# Fitting an antibody to a charged helix and its neighbouring strand

A protein surface that mixes charged and oily side chains poses two problems at once. Its lysines and glutamates need polar partners to replace the water a binder pushes aside, while its leucines and valines need nonpolar surfaces of matching shape. The site considered here, on phosphoribosyl-AMP cyclohydrolase from Syntrophotalea carbinolica, has both kinds side by side.

The target sequence: MIQIDFEKMGGLVPAIIQDYQTNEVLMVAFIDEKALKLTLETGKTWLFSRSRNKHWMKGEQSGNTQEVQEVYTDCDADALVIKVKQNGGAACHTGNRSCFYVRWEDGAWVEHSEPLFDPDEVYKK

The starting antibody Fv: VH: EVQLVESGGGLVQPGGSLRLSCAASGFSVYDYSIHWVRQAPGKGLEWVAYIFTEVSEIYYADSVKGRFTISADTSKNTAYLQMNSLRAEDTAVYYCARIDSDVPGLPNTLAYWGQGTLVTVSS VL: DIQMTQSPSSLSASVGDRVTITCRASQSISSFFAWYQQKPGKAPKLLIYSASSLQSGVPSRFSGSRSGTDFTLTISSLQPEDFATYYCQQPLSGPILTFGQGTKVEIK

Here is the predicted structure of the unmutated complex.
Amino acid sequence: MIQIDFEKMGGLVPAIIQDYQTNEVLMVAFIDEKALKLTLETGKTWLFSRSRNKHWMKGEQSGNTQEVQEVYTDCDADALVIKVKQNGGAACHTGNRSCFYVRWEDGAWVEHSEPLFDPDEVYKK
Amino acid sequence: EVQLVESGGGLVQPGGSLRLSCAASGFSVYDYSIHWVRQAPGKGLEWVAYIFTEVSEIYYADSVKGRFTISADTSKNTAYLQMNSLRAEDTAVYYCARIDSDVPGLPNTLAYWGQGTLVTVSS
Amino acid sequence: DIQMTQSPSSLSASVGDRVTITCRASQSISSFFAWYQQKPGKAPKLLIYSASSLQSGVPSRFSGSRSGTDFTLTISSLQPEDFATYYCQQPLSGPILTFGQGTKVEIK
Repeated sequence: MIQIDFEKMGGLVPAIIQDYQTNEVLMVAFIDEKALKLTLETGKTWLFSRSRNKHWMKGEQSGNTQEVQEVYTDCDADALVIKVKQNGGAACHTGNRSCFYVRWEDGAWVEHSEPLFDPDEVYKK
Repeated sequence: EVQLVESGGGLVQPGGSLRLSCAASGFSVYDYSIHWVRQAPGKGLEWVAYIFTEVSEIYYADSVKGRFTISADTSKNTAYLQMNSLRAEDTAVYYCARIDSDVPGLPNTLAYWGQGTLVTVSS
Repeated sequence: DIQMTQSPSSLSASVGDRVTITCRASQSISSFFAWYQQKPGKAPKLLIYSASSLQSGVPSRFSGSRSGTDFTLTISSLQPEDFATYYCQQPLSGPILTFGQGTKVEIK
């Protein structure tokens, strides 16, 4: 049985979160072994915040939770792809569908999409 | 060794109540979720309820919402299904079950089952 | 809602026959499909997880496969102990699960 190699990167592995239907990359996060267990147990993505030393469910405040549909690892078992059904439409705290909404165009970084909700109204600062 | 043992089934009249217990051993009901699945006589499996105490998460099937309450007592390592306002269609064998989230490849899959307890709702 | 439809609802077969049971989901679905075997008077037993992986202790005559929204359980050479009812199952939402209605396999 394949074991995920959390030791290689100090207890974390990168996880690429994709839309399960379109394969759009929604975000990249780093998760520890506990976050993976919580993700598999609940069927929703859980992350680890090093700055807060805390596990949290993605979208727990906004309702933009992510329903796990498929989980992949790579040949070295040191990274994950998690395909999700994205509730609420937005994966990013900025309100955008994807966190990858800034594109290099003509010598500048340009916002390529618009928020689906006002993040100042959803997240208290 | 993971084990689940249900108890508390019996005969009850329509409108009555019963509390089922799911005694767990080999793991903690705090950091593993418990599912209830039922099977009416001669019928298929129906998912009923879920509790994951560590993250305070509970879900119910639409057919039992408002009538059934799932809970857990971590000091006794036991989950409970409180069934109120029982109806004839609630007659079933009730199983508690657990997924195996410690083994990659078994998520959302009920790897461990109890033996079941029979609830009969009849006049 | 995702509906799981098993076919056939029952079948009779002889020892040594190849048996195929199909489960169809009404829409695109997760990879976390399972097949369970249930013998009379017993709790269900996990047989196949992740659509095609055999649970520990399950004989190699059992196999599972997926094509789109169709999932197939195959018993390559039916044995007398395979008399049972078989259920498919997948996640509906988060930890919420849904089961097919079952397929009863009877030995002639």

All structures and binding effects described here come from computation, not experiment. Antibody residues carry H: for the heavy chain or L: for the light chain, and target residues have no prefix. Numbering is sequential along each chain.

At the start, the heavy chain lies mainly against the target helix bearing K37, L38, L40, E41 and T42. The light chain meets the strand from E67 to E70. Each variant makes one substitution in the working design, the best sequence so far, and is compared with it.

## H:P107I

H:P107, in CDR-H3, rests against L40 on the target helix. With isoleucine in its place, the complex is predicted to be more tightly bound, and H:P107I joins the working design.

The isoleucine keeps the L40 contact and also reaches V68 on the strand. Nearby H:P104 now meets L40, while H:S33 loses some contact with E41. The gain probably comes from a branched nonpolar side chain spanning helix and strand, although removing proline may also let the loop settle differently.

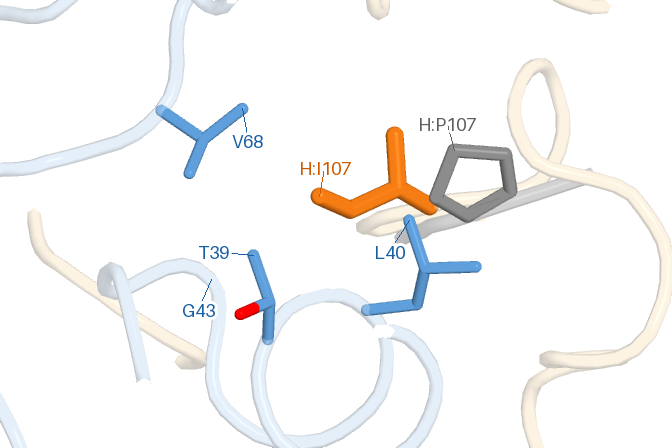
H:P107I beside target T39, L40, G43 and V68, with the old side chain in gray, the new one in orange and target residues in blue. Dashes in these pictures mark polar contacts in a single prediction; some don't hold up in repeat predictions, and the text doesn't count them.

## H:S33N

H:S33, in CDR-H1, hydrogen-bonds to E41 through both its backbone and its hydroxyl. Following the substitution to asparagine, the target is expected to be bound less well, so serine stays.

Asparagine retains those bonds and adds one to the backbone of E41, while L:P95 loses touch with T42. An extra hydrogen bond need not pay for itself: the larger amide may be costly to strip of water, or may nudge the interface out of place.

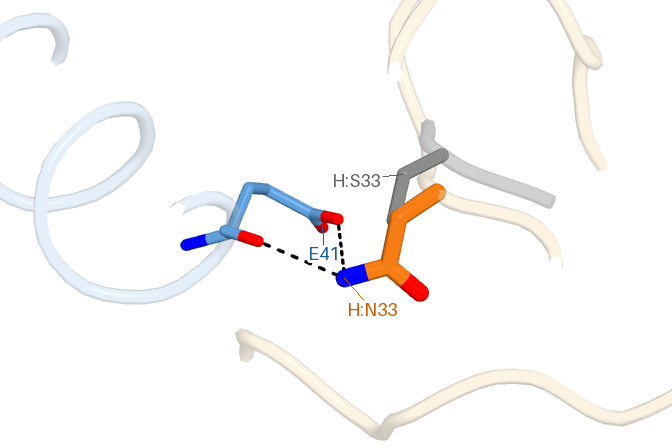
H:S33N next to target E41.

## H:Y50I

H:Y50, in CDR-H2, only grazes E41 and T42. Should it become isoleucine, predicted recognition of the target deteriorates sharply, and the tyrosine is kept.

The variant cannot be placed on the target with confidence. The tyrosine's faint contacts do not explain so large a loss, but its ring may support the surrounding binding loops.

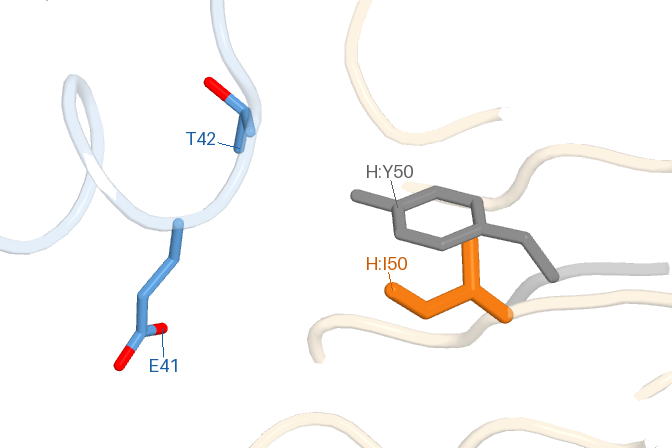
H:Y50I with target E41 and T42.

## L:S31L

L:S31, in CDR-L1, hydrogen-bonds to the backbone of Q69 using its own backbone and its hydroxyl. The leucine variant and the working design are predicted to bind about equally, and the substitution is not carried forward.

The backbone pairing survives. Leucine gives up the hydroxyl's bond but leans against E70, and L:F32 picks up V71. These gains and losses seem to cancel.

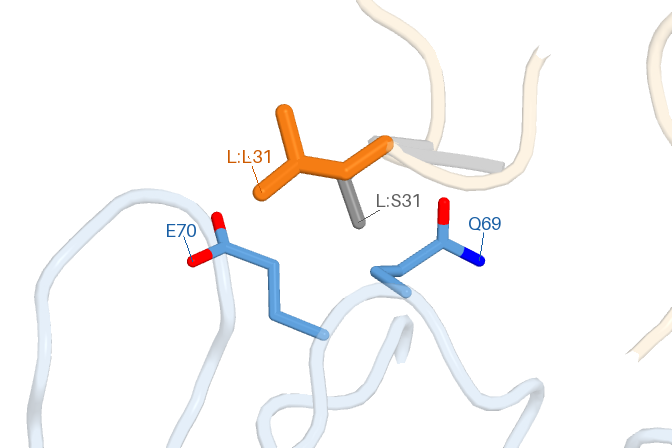
L:S31L alongside target Q69 and E70.

## L:S28Q

L:S28, also in CDR-L1, makes only glancing contact with Y20 and Q21. When glutamine is introduced, modelled binding holds steady, so the working design is unchanged.

The longer side chain lies against both residues and hydrogen-bonds to Q21. Elsewhere, H:S33 fits closer to E41 and H:S101 meets L40, while L:P95 leaves T42. At the rim of an interface, a new hydrogen bond may do little more than replace one with water.

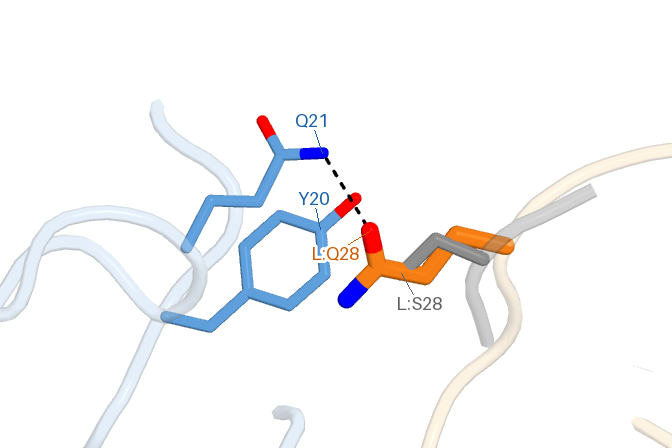
L:S28Q near target Y20 and Q21.

## H:S101V

H:S101, in CDR-H3, sits against E41 and hydrogen-bonds to it. With valine here, the computed complex seems about as tightly bound as before, and serine remains.

Valine cannot make the hydrogen bond, but it touches K37 and L40 as well as E41. In the light chain, L:I29 gains contact with Y20 and L:S30 loses some with Q69. Broader nonpolar contact plausibly compensates for the missing bond.

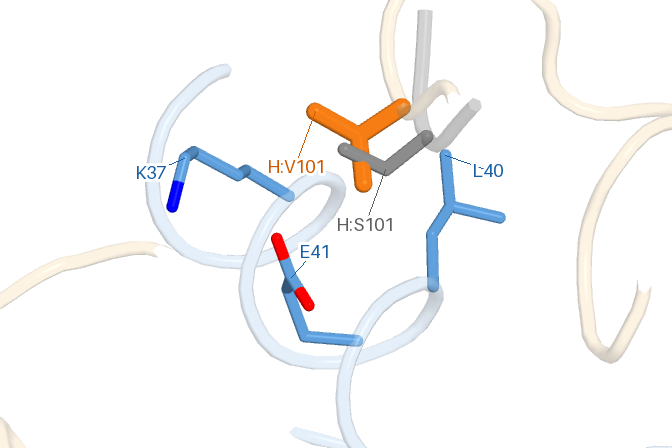
H:S101V among target K37, L40 and E41.

## H:Y32L

The ring of H:Y32, in CDR-H1, lies against K37. After a substitution to leucine, the target is predicted to be held more weakly, and the variant is set aside.

Leucine merely brushes K37 and E41. Added contacts from H:S33 to E41 and H:S101 to L40 come with the loss of L:P95 against T42. A flat aromatic ring suits lysine's long carbon chain and positive tip, and the shorter leucine probably cannot cover it as well.

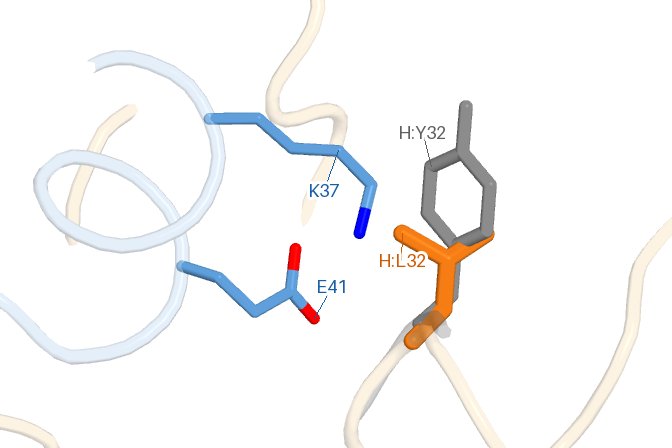
H:Y32L facing target K37 and E41.

## H:F52N

H:F52, in CDR-H2, nestles against L38, E41 and T42. If it is replaced by asparagine, recognition of the target is expected to become much poorer. The working design keeps phenylalanine.

Asparagine hardly reaches any of these residues. H:V55 gains contact with L38, and L:S30 loses some with Q69. A small polar amide seems a poor replacement for a broad nonpolar ring covering this face of the helix.

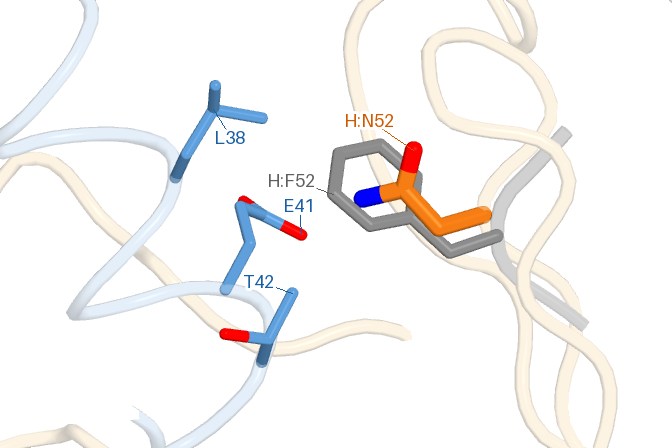
H:F52N opposite target L38, E41 and T42.

## H:F52K

Lysine now replaces the same ring over L38, E41 and T42. This variant is predicted to bind far more weakly than the working design and is dropped.

No reliable bound arrangement emerges. Lysine could in principle pair with E41, but taken with the asparagine result, the likelier reading is that this spot needs nonpolar bulk and accommodates a charge poorly.

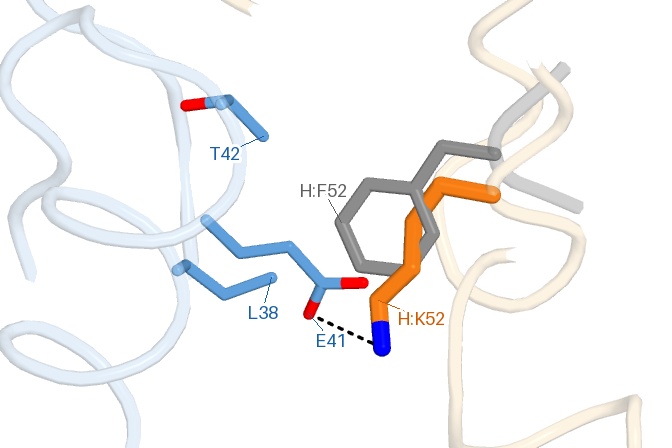
H:F52K with target L38, E41 and T42.

## H:V103I

H:V103, in CDR-H3, touches M1 at the target's N-terminus. When isoleucine is introduced, predicted binding stays about level, and valine is retained.

Isoleucine touches M1 and nothing new. Its extra carbon apparently finds no further surface to cover.

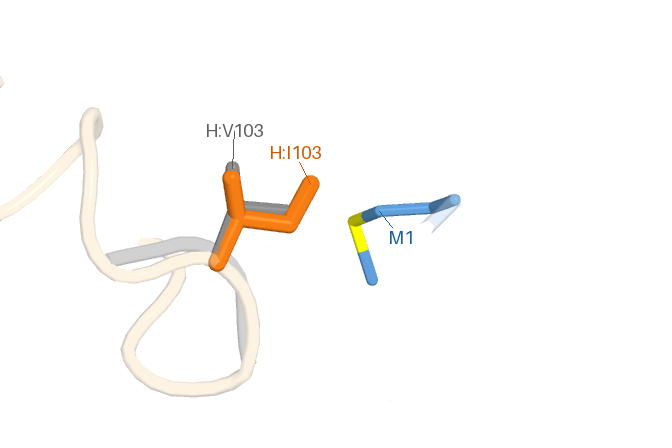
H:V103I beside target M1.

## L:P95T

L:P95, in CDR-L3, rests on T42 at the end of the helix. With threonine, the modelled complex appears just about as tightly bound, so proline stays.

Threonine preserves that contact, while H:S33 draws closer to E41 and H:S101 to L40. Either compact side chain seems able to do the job here.

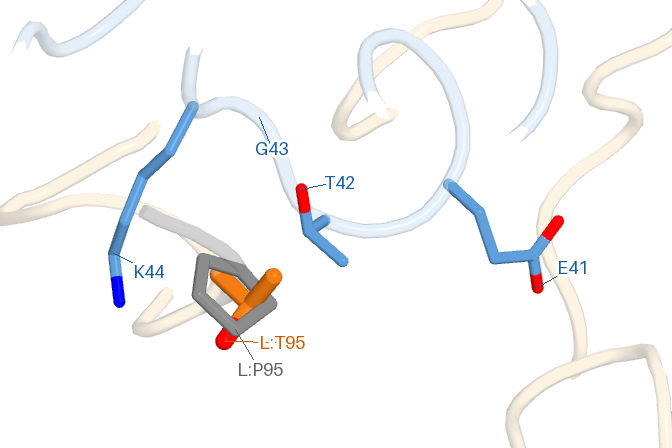
L:P95T near target E41, T42, G43 and K44.

## H:V55W

H:V55, in CDR-H2, sits against W46. Following the substitution to tryptophan, the target is expected to be bound much less well, and the variant is discarded.

Its position on the target is too uncertain to read contacts from. Two aromatic rings can stack favorably, but the space that holds a valine is probably too small for tryptophan.

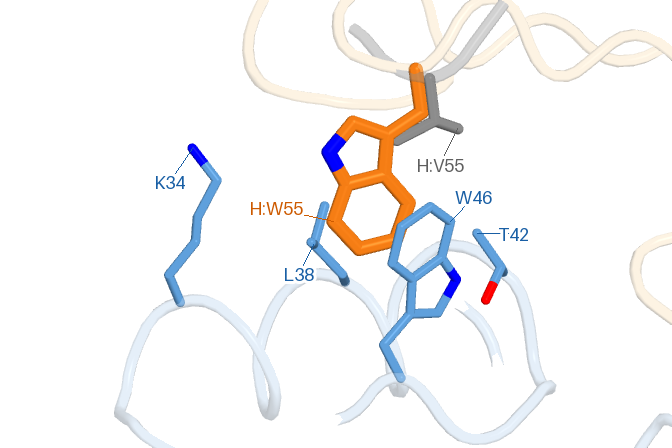
H:V55W laid onto the earlier design's pose, with target K34, L38, T42 and W46.

## H:E57N

H:E57, in CDR-H2, forms a salt bridge with K44. Should asparagine take its place, predicted recognition continues essentially unaltered, and the glutamate is left as it is.

The salt bridge disappears, and asparagine only skims T42. The charge pair may contribute little overall because water competes well for both partners.

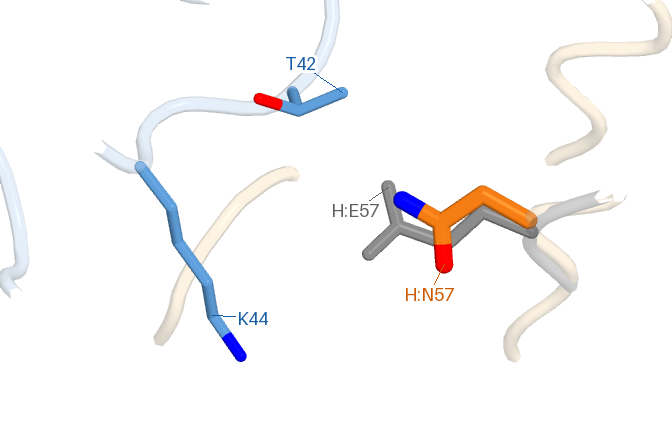
H:E57N with target T42 and K44.

## H:S101N

Asparagine is next at H:S101, where serine touches and hydrogen-bonds to E41. The variant and the working design are computed to bind about the same, so serine again remains.

Asparagine keeps a hydrogen bond to E41 and also contacts K37 and L40. H:D102 forms a salt bridge with K37 and H:I99 meets L40. In exchange, H:D31 and H:Y32 let go of K37, and H:P104 leaves L40. As with valine, contacts seem to be traded without net benefit.

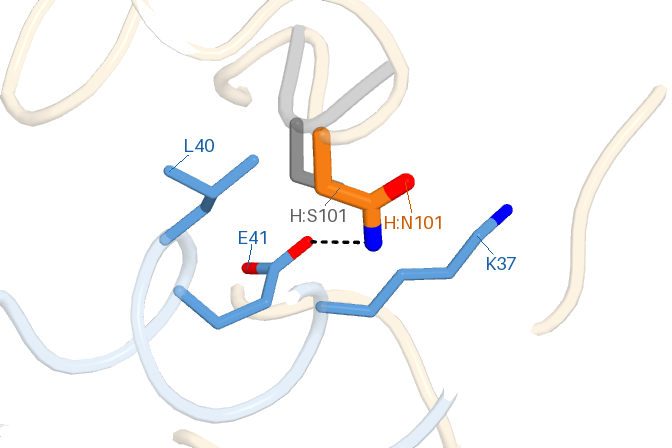
H:S101N among target K37, L40 and E41.

## H:P104I

H:P104, in CDR-H3, lies against L40. When isoleucine is introduced here, predicted binding improves, and H:P104I joins H:P107I in the working design.

The isoleucine touches I4, L36, L40 and V71, although L:F32 loses contact with V68. These target residues form a hydrophobic patch where the N-terminal segment, helix and strand meet. Isoleucine probably fills it more fully than proline's compact ring, shielding more nonpolar surface from water.

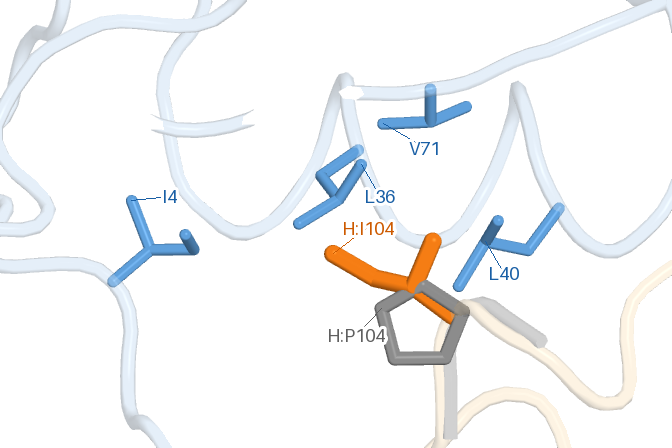
H:P104I against target I4, L36, L40 and V71.

## H:F52G

Glycine removes the side chain of H:F52, which still covers L38, E41 and T42. With this substitution, the complex is predicted to be far more loosely bound, and phenylalanine is kept.

Glycine makes no lasting contact with the target. H:V55 gains T42, but H:Y50 loses a hydrogen bond it makes to the E41 backbone in the working design. The H:E57 salt bridge to K44 and the H:I104 contact with I4 also go. Since asparagine, lysine and glycine all fare badly, the ring itself seems to anchor the interface.

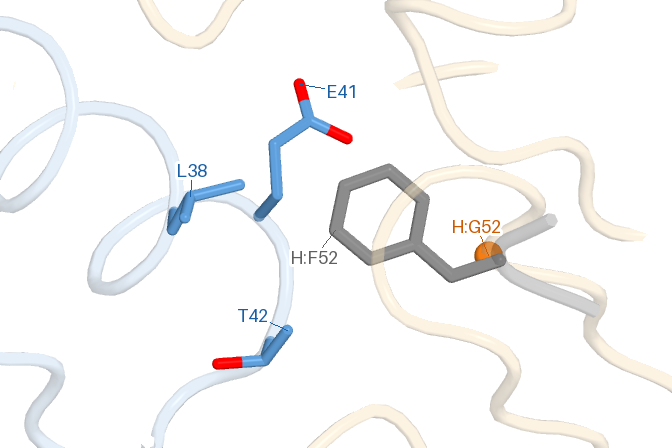
H:F52G opposite target L38, E41 and T42.

## The resulting design

The best design overall carries H:P107I and H:P104I. It is predicted to bind far better than the starting antibody, with moderate confidence in the modelled interface.

Its sequence: VH: EVQLVESGGGLVQPGGSLRLSCAASGFSVYDYSIHWVRQAPGKGLEWVAYIFTEVSEIYYADSVKGRFTISADTSKNTAYLQMNSLRAEDTAVYYCARIDSDVIGLINTLAYWGQGTLVTVSS VL: DIQMTQSPSSLSASVGDRVTITCRASQSISSFFAWYQQKPGKAPKLLIYSASSLQSGVPSRFSGSRSGTDFTLTISSLQPEDFATYYCQQPLSGPILTFGQGTKVEIK

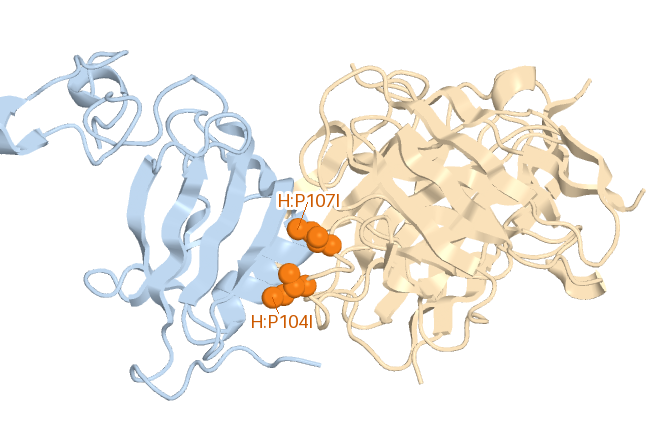
The whole final complex, with the target in pale blue, the antibody in pale orange and side chains that differ from the start as orange spheres.

## What this target wants from a binder

The predictions favor branched hydrophobic side chains on the patch around L40. H:I104 reaches I4, L36 and V71, while H:I107 links L40 to V68. Both predicted gains come from covering more of this nonpolar surface.

They also favor keeping the aromatic residues along the helix: H:F52 over L38, E41 and T42, H:Y50 beside it, and H:Y32 against K37. Small side chains are preferred at H:S33, which hydrogen-bonds to E41, and at H:V55, next to W46. The light chain holds the strand through backbone bonds to Q69 and the ring of L:F32.

The substitutions tried at L:S28, L:S31, L:P95, H:E57, H:S101 and H:V103 make little predicted difference. The models argue against trading the helix-facing rings for smaller or charged residues, crowding W46, and assuming that an added hydrogen bond means a better binder.